Student: The target is a bacteriocin immunity protein from Streptococcus: MEELLIESLYNLILEKDITDDERLILIRFKNLIKDDTNQGRIIIDLSENIRLLSVENISKGKTLSPKIAEFYKKISKYSEQKKNIARGIVSLGVIR

The starting binder is a nanobody: QVQLQESGGGLVQAGGSLRLSCVASGRPLDYDITVWFRQAPGKERKFVAAIFGEGTKLAESVKGRFTISRDNAKNTVHLQMNSLKPEDTAVYYCHSYDFQDGEHYWGKGTQVTVSS

Structure prediction before any mutation:
Amino acid sequence: MEELLIESLYNLILEKDITDDERLILIRFKNLIKDDTNQGRIIIDLSENIRLLSVENISKGKTLSPKIAEFYKKISKYSEQKKNIARGIVSLGVIR
Amino acid sequence: QVQLQESGGGLVQAGGSLRLSCVASGRPLDYDITVWFRQAPGKERKFVAAIFGEGTKLAESVKGRFTISRDNAKNTVHLQMNSLKPEDTAVYYCHSYDFQDGEHYWGKGTQVTVSS
């Protein structure tokens, strides 16, 4: 699972239809993943940074590139699963 | 389709407090960006606060006075406004971005009036 998300990250960096700000975030996290054994945590942090970029864009009347929004949907599902496991939330109905 | 409804506005004296609420209907669990904007008469709409996952961001002019929070059980975002000033007088708008459909949603706004 993490390998598929990391492969998607590498491919997305090469996309011409993303903004420079978006690409810079992806490159920074690619470099962190390359040098770190805790790839799951780095993917969680990436999802938080994409959310922050979206807030900044919204404040300026902008929106994320469609390919970045699609990628975010994939990593946000992974991030929620890892957060629930790390918090010990395995019982149904604890969060919505 | 997401629908947003603000409430909690009103008239308050300077130094007072108000708590705004933004209730979302039809919102999926994986949307996680909610922003408060405000617009004073004759001025541009300005960013006030945002909540995105576990993170928050506040405009510098309201930092230390306003707090933004989310009640997931009620699908509601709150803006707690303390130490209100006359310059906080505006219509306050709730904004949501839904990652699933890529669309931006706006509420109708709620009036906040701070008298000196």

How does it sit?

Tutor: All structures and binding effects here are computed, not measured in a laboratory. Numbering runs sequentially along each chain, without an antibody scheme.

The nanobody covers a mostly helical patch. Its I33, V35, F37, H95, Y97 and H104 gather around target I58, and H104 hydrogen-bonds to target T63. In CDR2, A50 meets target V55, while F52 lies against target R51, L52 and V55. Framework F47 touches target S59, and F99 in CDR3 rests on target L64, A69 and Y72.

Student: What happens with F to T at position 99 and Q to Y at position 100?

Tutor: The pair is expected to hurt badly. Binder F99 covers a hydrophobic patch and Q100 grazes target K73, but the mutant cannot be placed reliably. Threonine may be too short for that patch, though either edit could be responsible.

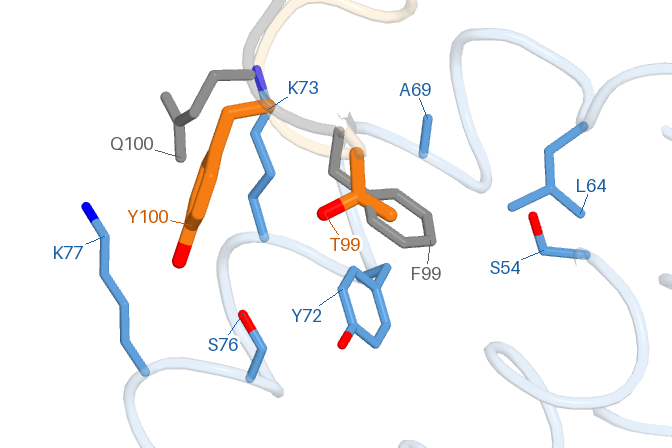
F to T at 99 and Q to Y at 100, overlaid on the earlier pose, with old side chains gray, new ones orange and target residues, including L64, A69, Y72 and K73, blue. Throughout, dashed lines are the polar contacts of just the one model drawn; the text counts only contacts that most of the models share.

Student: And Q to D at position 100?

Tutor: This mutant is expected to be a weaker binder. Aspartate, like glutamine, only brushes target K73, forming no salt bridge. Elsewhere, binder V35 and K57 gain contacts, but F47 loses target S59, F52 loses target V55, and H104 loses its hydrogen bond. Those losses may outweigh the gains.

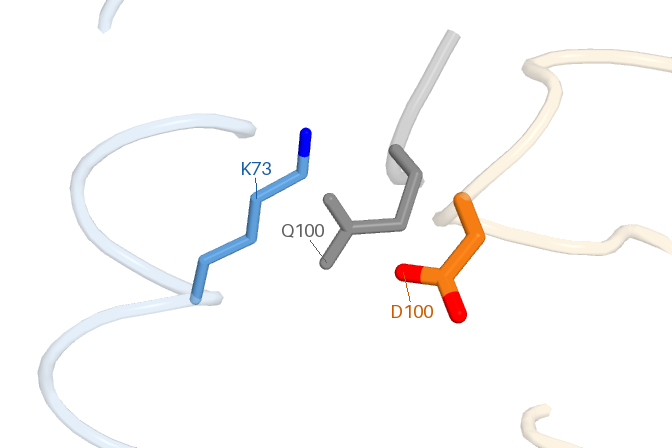
Q to D at 100, with target K73.

Student: What about F to L at position 52 with G to E at position 53?

Tutor: By the model, binding is far less likely. Binder F52 spans target R51, L52 and V55, with G53 just reaching R51. The mutant has no dependable pose, so contacts cannot tell us why.

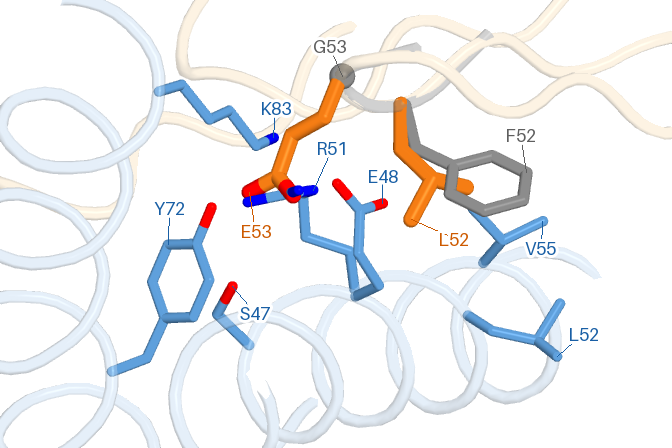
F to L at 52 and G to E at 53, overlaid on the earlier pose near target R51, L52 and V55.

Student: G to A at position 55, together with T to I at position 56?

Tutor: These are expected to help. Neither original residue touches the target steadily. Now binder A55 nestles against target R51, L52 and V55, while I56 skims target V55. The pose shifts: binder F52 gains target S54 and Y72, and K57 gains target V55, while binder I33 and F37 give up contacts. Alanine's methyl plausibly fills a small hollow, but neither edit is isolated. This becomes the best design so far.

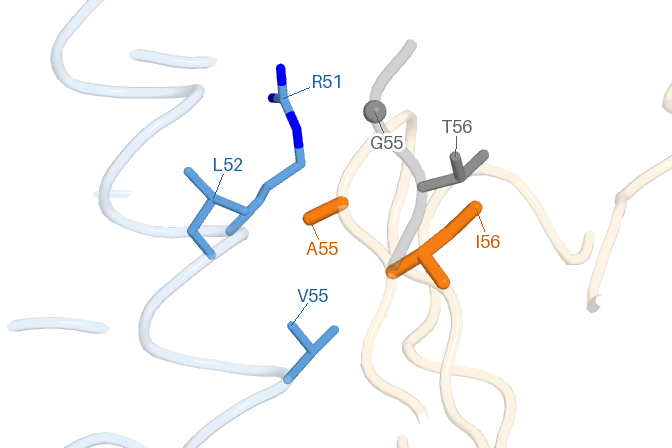
G to A at 55 and T to I at 56, with target R51, L52 and V55.

Student: On that design, what does G to E at position 53 do?

Tutor: It is expected to give a stronger binder. Where glycine hardly reaches target R51, glutamate lies against it. Its length and negative charge probably suit the arginine, although no salt bridge appears between them. The edit is kept.

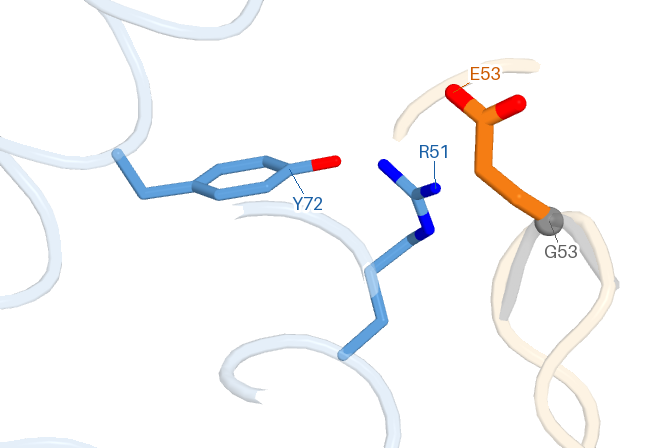
G to E at 53, with target R51 and Y72.

Student: And F to L at position 52, alone?

Tutor: Expected binding is about the same, so F52 stays. Leucine holds target R51 but loses the ring's contacts with target S54 and Y72. Notice that this mutant contains the leucine and glutamate that fare so poorly on the starting design. The edits at binder positions 55 and 56 apparently make that pair tolerable.

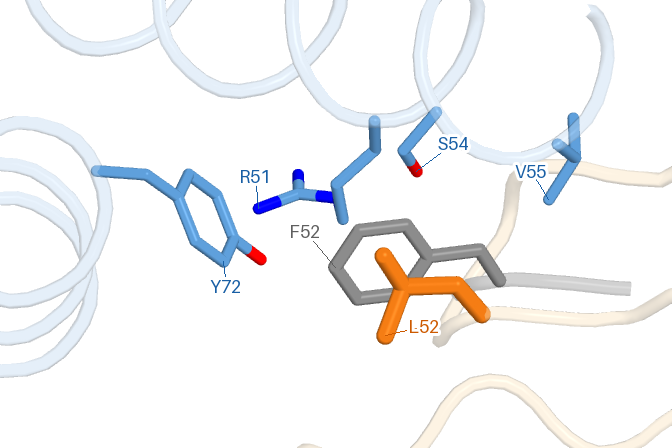
F to L at 52, with target R51, S54, V55 and Y72.

Student: How about A to L at position 50 and F to A at position 99?

Tutor: A much weaker binder is expected, with no reliable placement. Binder A50 sits against target V55, where leucine might crowd, and alanine removes the ring that meets target A69 and Y72. Either could be the cause.

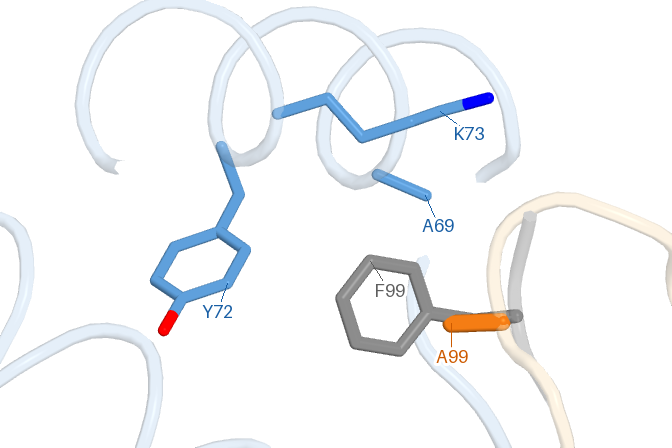
F to A at 99, overlaid on the earlier pose near target A69, Y72 and K73.

Student: I to H at position 33?

Tutor: That is expected neither to help nor to hurt. Isoleucine touches target S54 and I58. Histidine keeps both, adds target V55 and hydrogen-bonds to S54. The cost of burying a polar ring may cancel the gain. I33 remains.

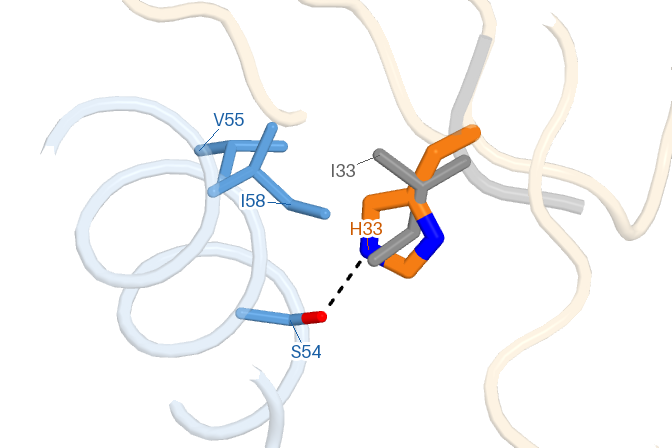
I to H at 33, with target S54, V55 and I58.

Student: What does F to V at position 52 give?

Tutor: A mutant far less likely to bind, by the model, and without a settled pose. Phenylalanine reaches target R51, S54 and Y72. Since leucine is tolerated, the ring seems dispensable, but valine may be too short or branch too near the backbone.

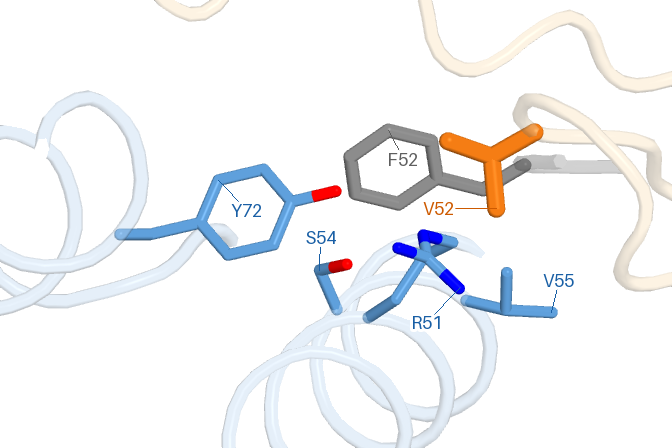
F to V at 52, with target R51, S54, V55 and Y72.

Student: And A to Q at position 55?

Tutor: It is expected to hurt greatly. Alanine fits against target R51, L52 and V55, whereas glutamine yields no trustworthy arrangement. That largely nonpolar spot probably lacks room for a long polar side chain.

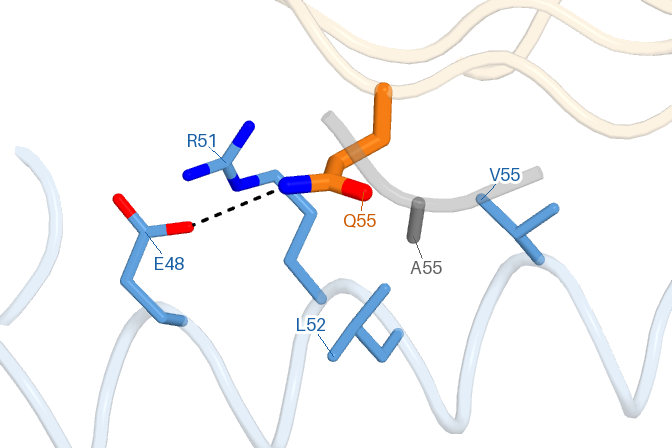
A to Q at 55, with target E48, R51, L52 and V55.

Student: F to D at position 52, plus Y to Q at position 97?

Tutor: Binding is much less likely, by the model, and no clear pose emerges. Aspartate puts a short charged group where the ring meets target R51, S54 and Y72, while glutamine replaces the ring lying on target I58 and T63. Lost hydrophobic surface at either site could explain it.

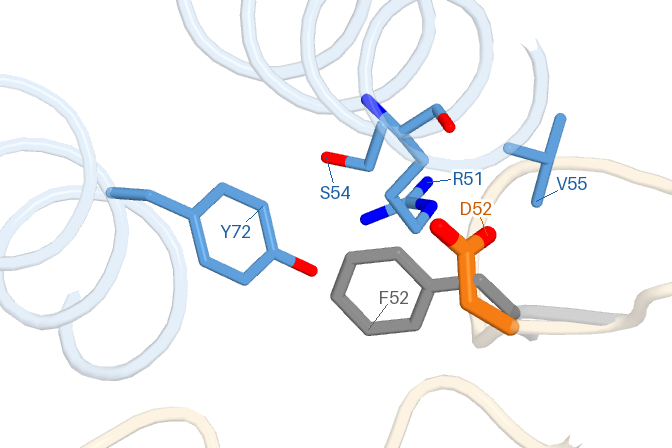
F to D at 52, overlaid on the earlier pose near target R51, S54 and Y72.

Student: What about F to Q at position 99?

Tutor: This is expected to be a stronger binder. In the best design so far, phenylalanine touches target A69 and Y72. Glutamine keeps A69, trades Y72 for target L64 and hydrogen-bonds to target S54. It seems long enough to pack while offering its amide to the serine. Q99 is carried forward.

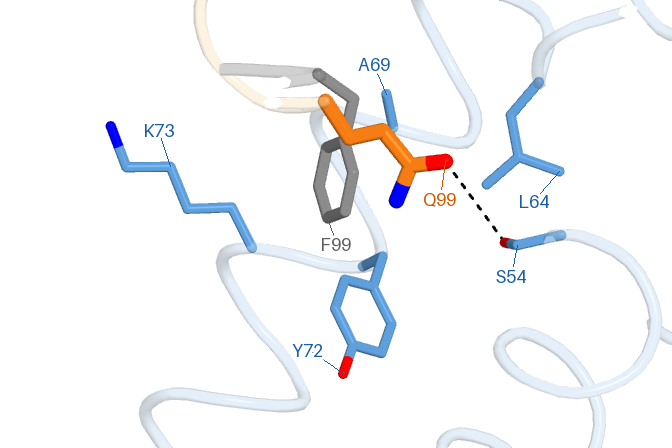
F to Q at 99, with target S54, L64, A69 and Y72.

Student: E to Q at position 53 with Q to P at position 99?

Tutor: Together they are expected to hurt. Binder Q53 still lies on target R51, but without the charge, and binder E54 loses its packing there. Proline gives up target L64 and the hydrogen bond to target S54, and only grazes A69. Binder F47 gains target I58, apparently too little compensation. The edits' effects cannot be separated.

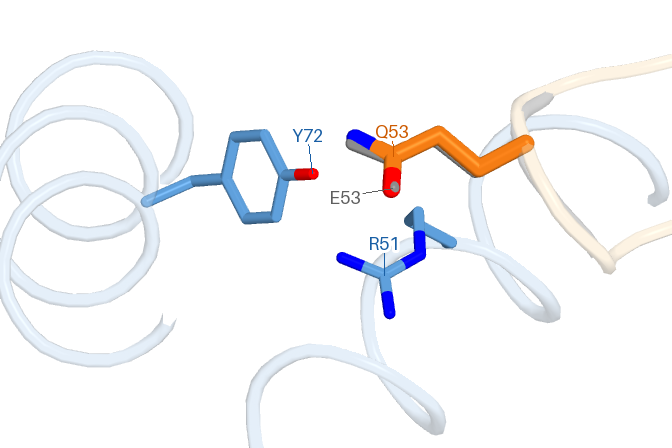
E to Q at 53, with target R51 and Y72.

Student: And Y to N at position 97 with Q to S at position 99?

Tutor: That mutant is expected to be a far weaker binder, and its placement is uncertain. Both side chains shorten, so asparagine may fall short of target I58 and T63, or serine of target S54, L64 and A69.

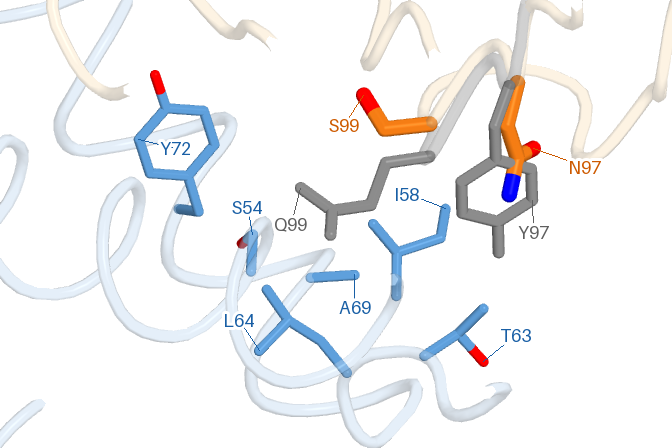
Y to N at 97 and Q to S at 99, overlaid on the earlier pose near target S54, I58, T63 and L64.

Student: A to Y at position 50 and Y to A at position 97?

Tutor: The model makes this one far less likely to bind, and finds no convincing pose. Tyrosine may be too bulky where binder A50 meets target V55, and alanine at 97 may leave target I58 and T63 uncovered.

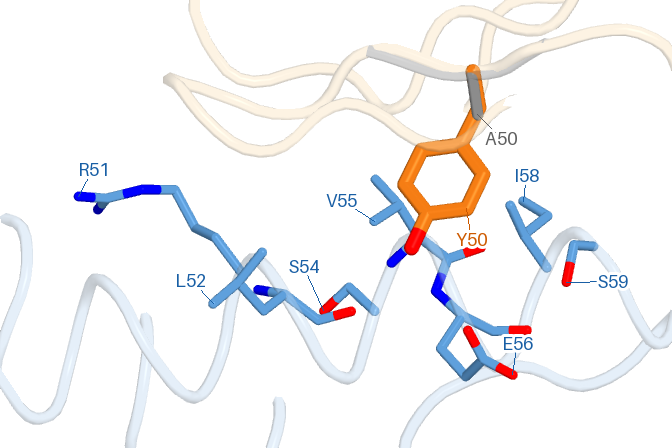
A to Y at 50, overlaid on the earlier pose near target V55, I58 and S59.

Student: What about E to D at position 53 and I to F at position 56?

Tutor: They are expected to hurt severely. Aspartate keeps the contact with target R51 and even adds a salt bridge, but it sits near target E80. Binder E54 also loses its packing on R51 and approaches target E48. Repulsion between these acids may outweigh the bridge. Phenylalanine, like isoleucine, only skims target V55, though it could still contribute.

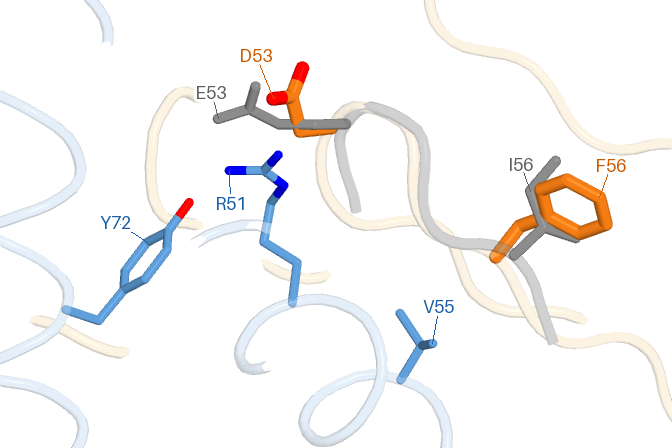
E to D at 53 and I to F at 56, with target R51, V55 and Y72.

Student: Which design is best overall?

Tutor: The one with G to E at position 53, G to A at position 55, T to I at position 56 and F to Q at position 99. It is expected to be a far stronger binder than the start, with a confidently predicted interface: QVQLQESGGGLVQAGGSLRLSCVASGRPLDYDITVWFRQAPGKERKFVAAIFEEAIKLAESVKGRFTISRDNAKNTVHLQMNSLKPEDTAVYYCHSYDQQDGEHYWGKGTQVTVSS

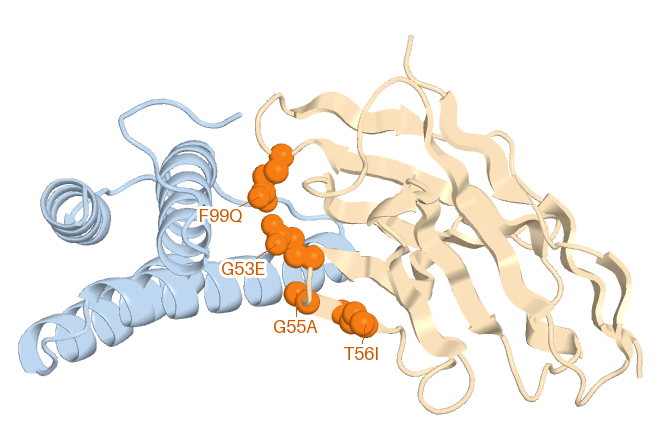
The final complex, with the target pale blue, the binder pale orange and side chains differing from the start as orange spheres.

Student: So what does this target want from a binder?

Tutor: The predictions favor a hydrophobic center with polar partners around it. Binder I33, V35 and Y97 cover target I58, with histidine tolerated at 33. Small alanines at 50 and 55 suit target V55, and position 52 takes phenylalanine or leucine against target R51. Binder E53 and E54 also meet that arginine, E54 through a salt bridge, while binder K57 pairs with target E56. Glutamine at 99 combines packing with a hydrogen bond to target S54.

They disfavor valine at binder position 52, glutamine at 55 and aspartate at 100. Bulk at 50, losing the ring at 97, short side chains at 99 and acids brought near target E48 or E80 also look risky, although that evidence comes only from paired edits.